Designing a minibinder against a bacterial DUF1016 family protein

Target sequence: MPGEREAFDFDALIVSIRQAHSQLSAQAGKAVNVSLTLRNWLIGAYIREYEQNGTDRAKYGTTLLETLADRLSNTGIKSVSARSLRLYRQFYLIYPEIRQTLTANSSSQEGNHDQFR

Starting binder, 82 residues: SSEEEVKKSIKKIAEKEFDFLEKNPEAFIKALKKWLKAVEKEGPDEDDKYLFELAKIPPKELKKQFKKSLKVMKKLVKKQFS

Here is the predicted structure of the unmutated complex.
Amino acid sequence: MPGEREAFDFDALIVSIRQAHSQLSAQAGKAVNVSLTLRNWLIGAYIREYEQNGTDRAKYGTTLLETLADRLSNTGIKSVSARSLRLYRQFYLIYPEIRQTLTANSSSQEGNHDQFR
Amino acid sequence: SSEEEVKKSIKKIAEKEFDFLEKNPEAFIKALKKWLKAVEKEGPDEDDKYLFELAKIPPKELKKQFKKSLKVMKKLVKKQFS
């Protein structure tokens, strides 16, 4: 019987475990990276809110991002250097639709994509 | 210091932003792509490596992952201050 497949041998067990690890690790990595990107966008939004409405914002002036980065890094948060924080602020400010979230969300057509190319 | 007032303000901002992103997923993906070009032009560093892994994800899959992650984060923001 040339086609009778033996069931699950030890090599098949190893391959199955390696495939499950690789597939699930890759999928988890994508979810983490997307969540970090959402975090970064929100950090940008918080920085802009503080710059606009922070009660003590004058205290920091041009040192805001450096001071914030030092304080956040001391808490063990990764990827929050002054350079990174500036880039997250920029991320938040890139598209008019996203910036308009701070005032009123009016997608002047419809909230969908076909009007924005 | 009014820590509770700060937490309520932060919750409001996060809920508003995530509601906007949920209604505008293509706008977020477009903003992300434009932002990645700006990061690349500035000269990426070690903190940026994960962003270029995102660029390798097919757009349909990226949009799906974005929607899933956004729903989880909206729930977490609501629970954090309820």

Every structure and effect described here is a computed prediction, not a measurement.

1. Each round mutates the template, the best binder so far. We begin with Glu17Phe/Ala27Glu. In helix 1, Glu17 lies against target Trp41 and hydrogen-bonds to target Tyr92; in helix 2, Ala27 grazes target Ile98. When the pair is modeled, the complex is destabilized. Phe17 meets target Trp41 and Tyr95 but cannot make the hydrogen bond, and Glu27 finds no lasting partner. Either mutation could be responsible.

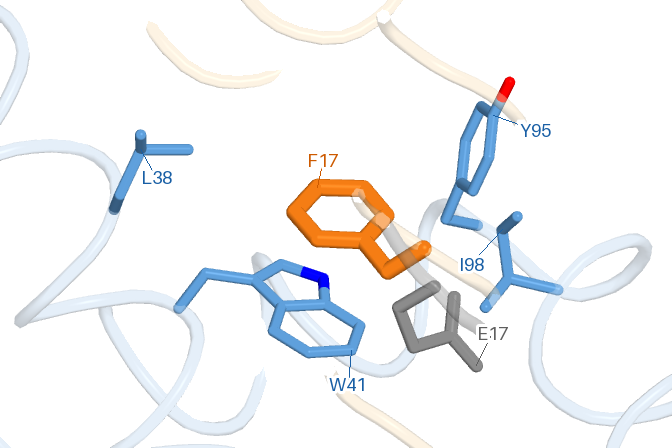
Glu17Phe near target Trp41 and Tyr95, with the old side chain gray, the new one orange and target residues blue. In every panel, a dashed line is a polar contact in that particular model; a bond that most other predictions lack is treated as absent in the text.

2. Leu21Ala shortens a helix 1 side chain that rests on target Trp41. Predicted binding holds steady, and the template stays. Ala21 makes a backbone hydrogen bond to target Tyr95, which may offset the lost packing.

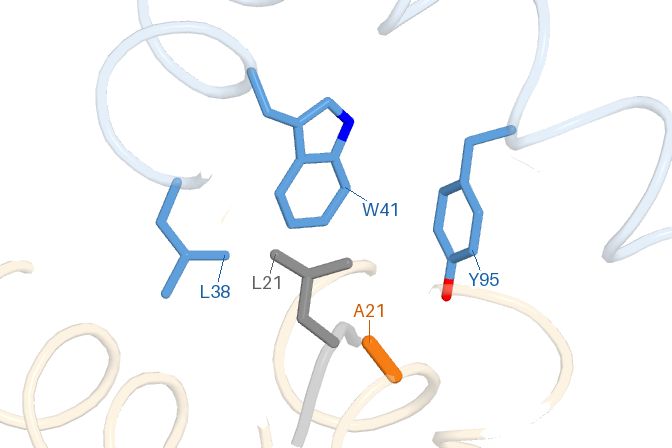
Leu21Ala with target Leu38, Trp41 and Tyr95.

3. Next is Lys16Arg, at a helix 1 position with no consistent target contact. The result is a tighter predicted binder and becomes the template. Arg16 only brushes target Tyr92, while its neighbor Glu17 gains a hydrogen bond to target Trp41. The benefit may therefore be indirect.

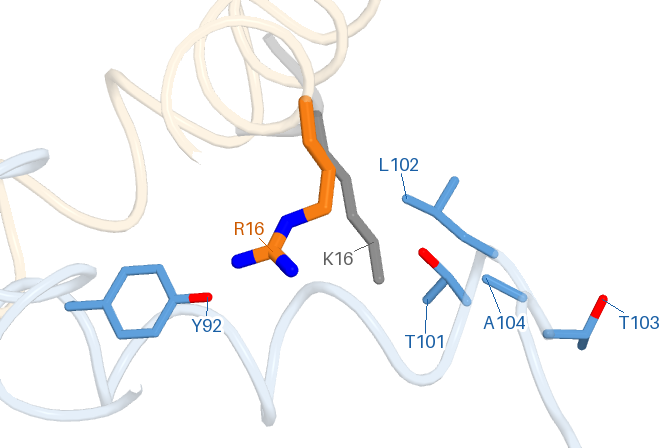
Lys16Arg with target Tyr92, Thr101 and Leu102.

4. In Glu17Met/Leu32Asn, the original glutamate hydrogen-bonds to target Trp41 and Tyr92, and the helix 2 leucine sits against target Thr37 and Phe91. Binding is expected to decrease. Met17 retains only packing with target Trp41, and Asn32 hardly reaches the leucine's partners. Lost hydrogen bonds and lost nonpolar contact are both plausible causes.

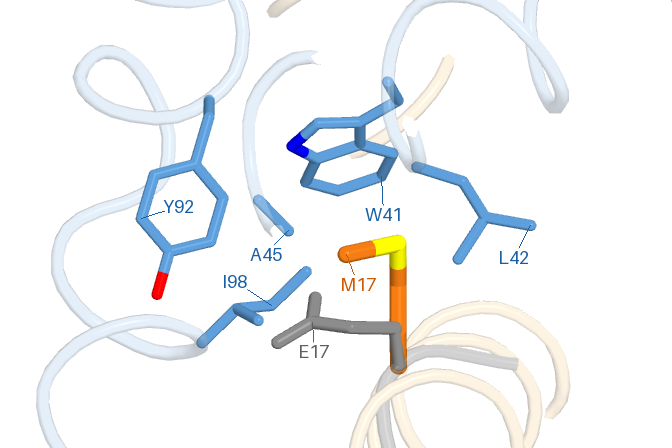
Glu17Met with target Trp41, Leu42, Ala45 and Tyr92.

5. Lys30Ile/Trp35Tyr alters helix 2. Lys30 skims target Ile98; Trp35 lies among target Leu87, Tyr88, Phe91 and Ile94 and hydrogen-bonds to that leucine's backbone. The modeled complex is destabilized. Ile30 settles on target Ile98, Tyr35 keeps only target Leu87 and Phe91, and the binder shifts position. We cannot separate the two effects.

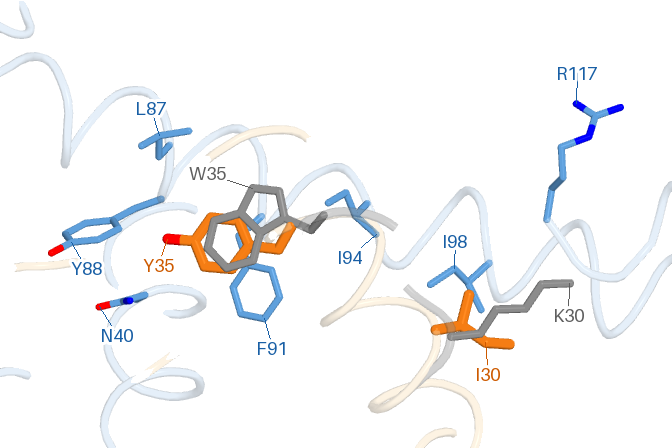
Trp35Tyr and Lys30Ile with target Leu87, Phe91, Ile94 and Ile98.

6. Ala27Val/Pro44Asp replaces two lightly engaged residues: Ala27 is near target Ile98, and Pro44, in a loop, is near target Arg83. Predicted binding is lower. Val27 reaches target Tyr95, Arg99 and Leu102, but Asp44 finds no stable partner and helix 1 loses contacts with target Leu42 and Tyr46. The local gain may come at the expense of fit elsewhere.

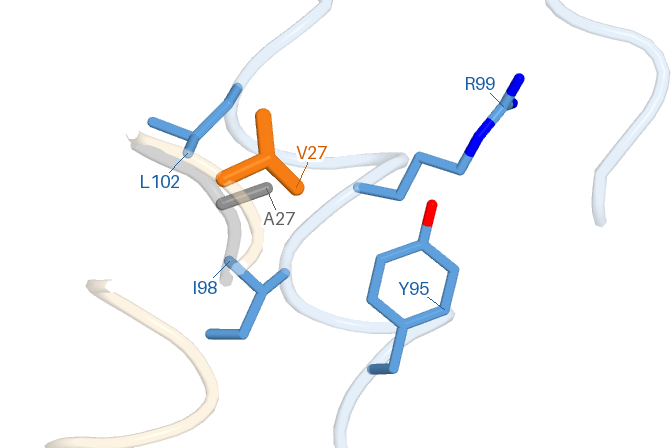
Ala27Val with target Tyr95, Ile98, Arg99 and Leu102.

7. Now take Glu42Gln/Leu54Met. Glu42, in helix 2, forms salt bridges with target Arg83 and Arg86, and Leu54, in helix 3, contacts target Asn33 and Val34. The variant is a looser predicted binder than the template. Met54 adds target Thr37, while neutral Gln42 simply leans on target Leu87. Losing the salt bridges is the likelier cost.

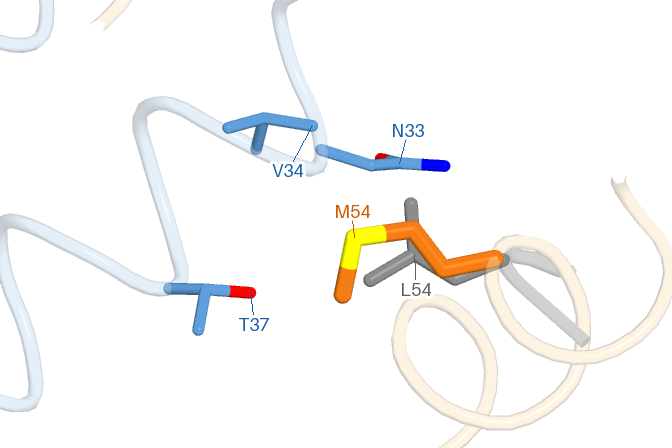
Leu54Met with target Asn33, Val34 and Thr37.

8. Ile13Gln/Glu42Lys changes that same salt-bridging glutamate, along with a helix 1 isoleucine lying against target Tyr46 and Glu49. Binding is expected to fall sharply. The binder moves, Gln13 hydrogen-bonds to target Tyr92, and Lys42 rests on target Leu87 without the salt bridges. A positive charge probably suits the target's arginines poorly, though Gln13 may contribute.

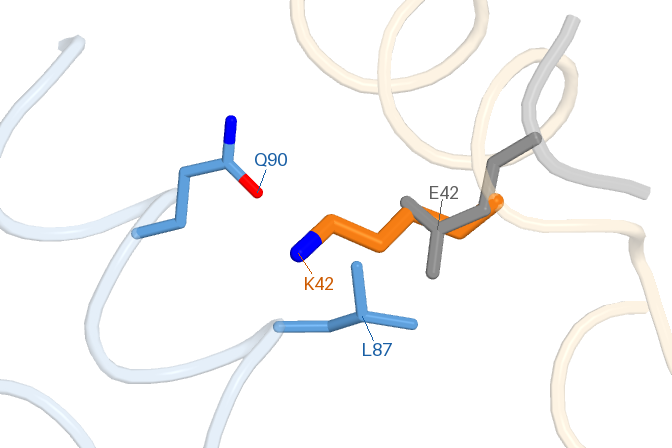
Glu42Lys with target Leu87 and Gln90.

9. Phe18His/Asp45Lys replaces a helix 1 ring that sits on target Leu42 and a loop aspartate paired with target Arg83. Modeling gives a less stable complex. His18 scarcely meets the leucine, and Lys45 puts a like charge beside the arginine. Repulsion is a reasonable explanation, possibly compounded by thinner packing.

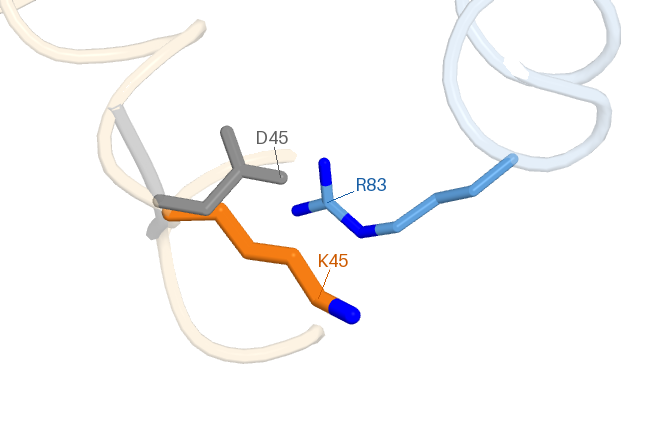
Asp45Lys with target Arg83.

10. Phe18Trp/Trp35Met revisits Phe18, on target Leu42, and Trp35, on the target patch around Leu87 and Phe91. Predicted binding is higher, and both mutations enter the template. Trp18 spans target Leu38, Trp41 and Leu42. Met35 gives up the backbone hydrogen bond but fits against target Leu87, Gln90, Phe91 and Ile94. Broader nonpolar coverage may help, although neither mutation is tested alone.

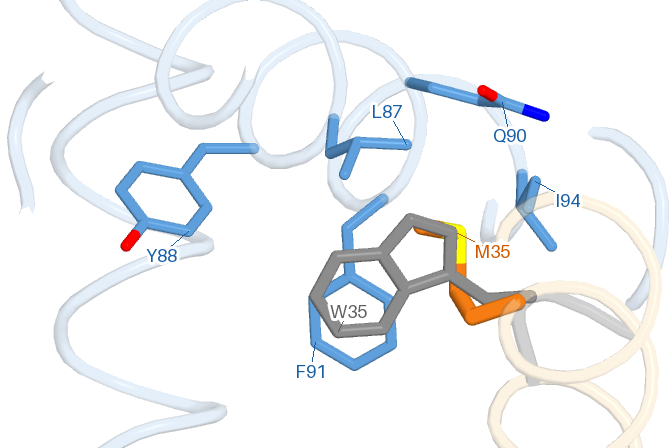
Trp35Met with target Leu87, Gln90, Phe91 and Ile94.

11. Ser69Leu enlarges a helix 4 residue that touches target Val34. This yields a much looser predicted binder. Leu69 contacts target Val34, Ser35 and Leu38, but binder Glu53, Gln65 and Phe81 lose their holds on target Asn33, Ala31 and Tyr46, respectively. The extra bulk may disturb how this particular template sits.

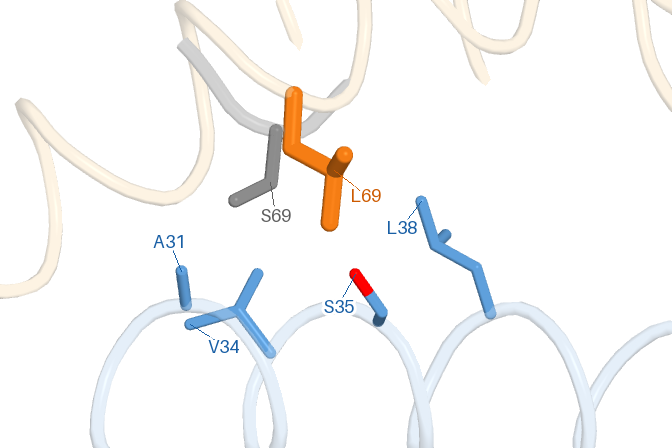
Ser69Leu with target Ala31, Val34, Ser35 and Leu38.

12. Tyr50Glu/Ser69Leu combines that mutation with one in helix 3, where Tyr50 covers target Asn33, Leu36 and Thr37 and hydrogen-bonds to target Asn40. Binding is expected to drop steeply. Glu50 keeps only target Leu36, and Leu69 only target Val34. Since Ser69Leu alone is already very costly, we learn little about the tyrosine.

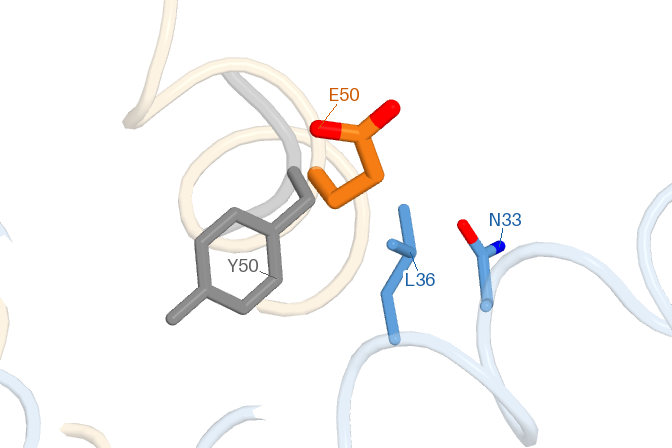
Tyr50Glu with target Asn33 and Leu36.

13. In Ala38Arg/Asp47His, the helix 2 alanine is just within reach of target Gln90, and the helix 3 aspartate hydrogen-bonds to target Ser79 and Ser84. When modeled, the complex loses stability. Arg38 contacts target Gln90 but brings positive charge close to target Arg86, and His47 makes neither hydrogen bond. Both changes plausibly hurt.

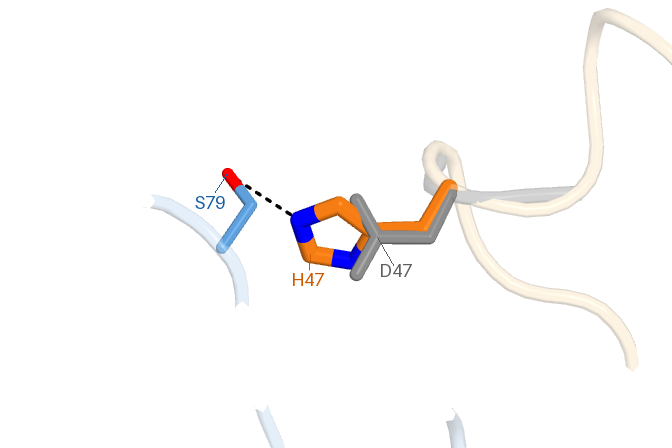
Asp47His with target Ser79.

14. Ser9Ala/Glu17Tyr alters helix 1. Ser9 grazes target Glu49, while Glu17 in this template touches target Trp41 and forms a salt bridge with target Arg99. Predicted binding is far lower. Ala9 behaves much like the serine; Tyr17 lies on target Trp41 and Ile98 without the bridge. Every replacement of Glu17 so far accompanies a loss, suggesting that its carboxylate matters, although each has a companion mutation.

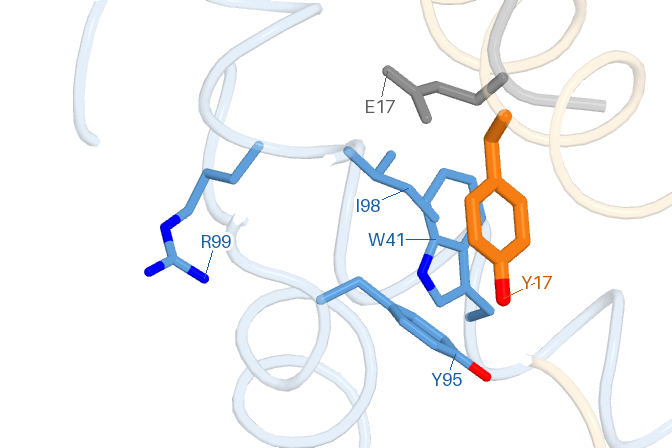
Glu17Tyr with target Trp41, Tyr95, Ile98 and Arg99.

15. Next comes Phe20Asp/Met35Tyr. Phe20, in helix 1, rests on target Arg99 and Leu102, and Met35 on target Leu87, Gln90, Phe91 and Ile94. The variant is predicted to bind more tightly and becomes the template. Asp20 forms a salt bridge with target Arg99 and hydrogen-bonds to target Tyr95, and binder Arg16 now pairs with target Glu49. Tyr35 keeps the methionine's partners except Gln90. The new polar contacts may explain the gain, and Tyr35, seen in the weaker variant of round 5, appears acceptable in this setting.

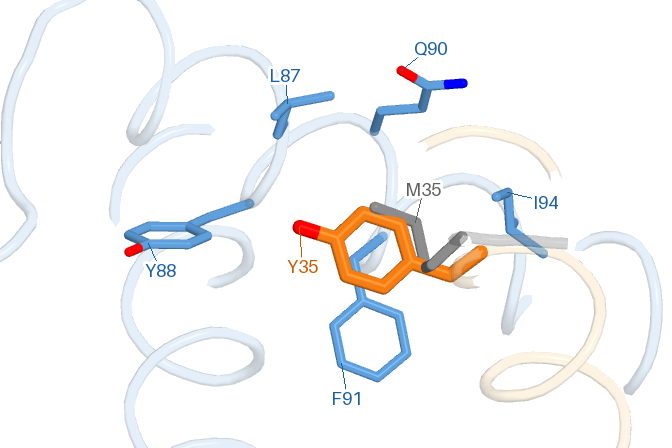
Met35Tyr with target Leu87, Phe91 and Ile94.

16. In Val6Arg/Ser69Leu, the helix 1 valine has no regular target partner, and the serine now lightly touches target Val34, Ser35 and Leu38. Binding is expected to stay level, so the template is unchanged. Arg6 remains unengaged, while Leu69 presses more closely on those three residues. Either this template accommodates the leucine, or Arg6 compensates for it.

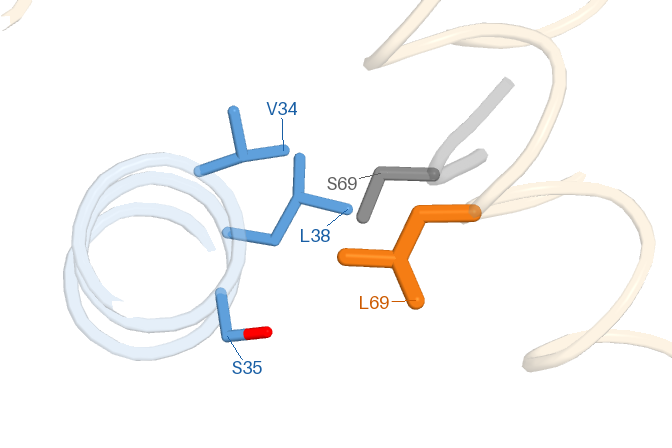
Ser69Leu with target Val34, Ser35 and Leu38.

17. Val6Arg alone changes only the unengaged valine. The modeled complex is essentially unaffected, and the template stays. Arg6 again finds no partner, so compensation looks unlikely. The cost of Ser69Leu seems to depend on the template, though the contacts do not show why.

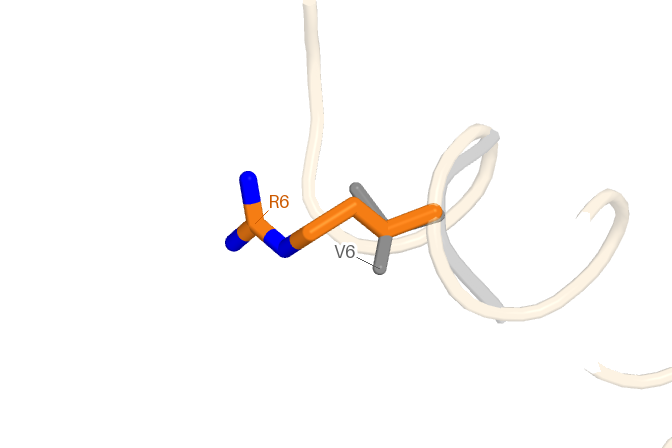
Val6Arg, with no target residue near enough to draw.

18. Trp18Leu/Asn24His replaces the tryptophan spanning target Leu38, Trp41 and Leu42, and a loop asparagine lying against target Tyr95 and Arg99. Predicted binding is about the same, and neither mutation is kept. His24 retains the asparagine's partners, but Leu18 makes no persistent contact. Trp18 may be dispensable here, or new contacts, such as binder Phe28 with target Thr37, may cover its loss.

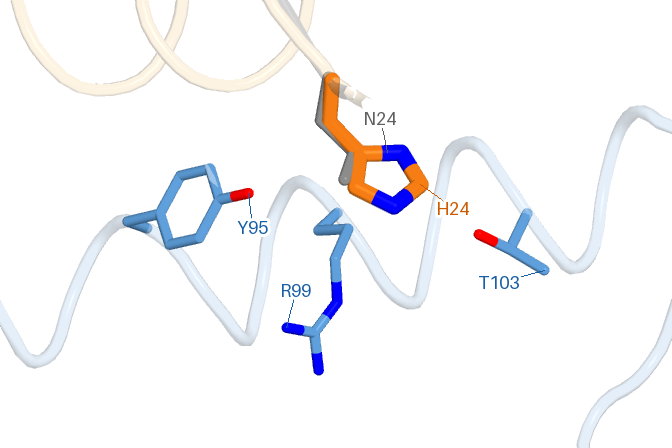
Asn24His with target Tyr95, Arg99 and Thr103.

The best design is the template from round 15, carrying Lys16Arg/Phe18Trp/Phe20Asp/Trp35Tyr relative to the start. It is predicted to bind far better than the starting binder, with a confidently modeled interface.

Final sequence: SSEEEVKKSIKKIAEREWDDLEKNPEAFIKALKKYLKAVEKEGPDEDDKYLFELAKIPPKELKKQFKKSLKVMKKLVKKQFS

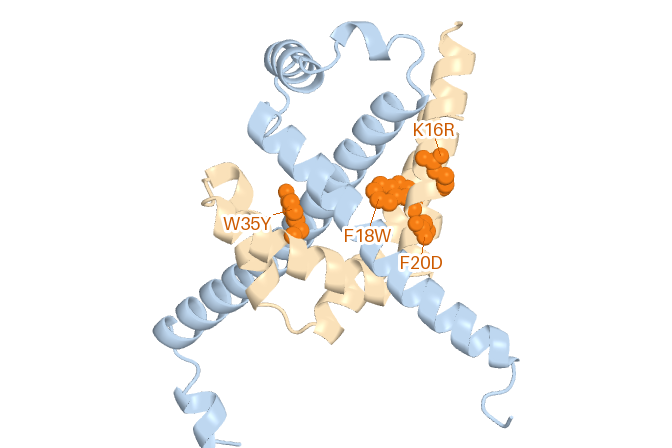
The final complex, with the target pale blue, the binder pale orange and side chains that differ from the start as orange spheres.

The predictions favor a nonpolar center flanked by complementary charges. Binder Trp18, Leu21, Phe28, Phe66 and Leu70 cover the target surface around Leu38 and Trp41, although positions 18 and 21 can tolerate smaller side chains. Binder Leu32 and Tyr35 meet the patch around target Phe91, and methionine also serves at position 35. Binder Ile13 rests on target Tyr46, and binder Tyr50 combines packing with a hydrogen bond to target Asn40.

Around this center, the predictions favor acidic binder residues: Glu42, Asp45 and Asp48 facing target Arg83, with Glu42 also reaching target Arg86; Asp47 at target Ser79; Glu17 at target Tyr92; Asp20 at target Tyr95 and Arg99; and Glu61 at target Lys30. Binder Arg16 supplies the opposite charge for target Glu49. They disfavor positive charge near target Arg83 and Arg86, nonpolar or aromatic replacements of binder Glu17 and, on some templates, bulk at binder position 69. Most of these preferences are inferred from paired mutations or from modeled contacts alone, so they apply more securely to regions than to single residues.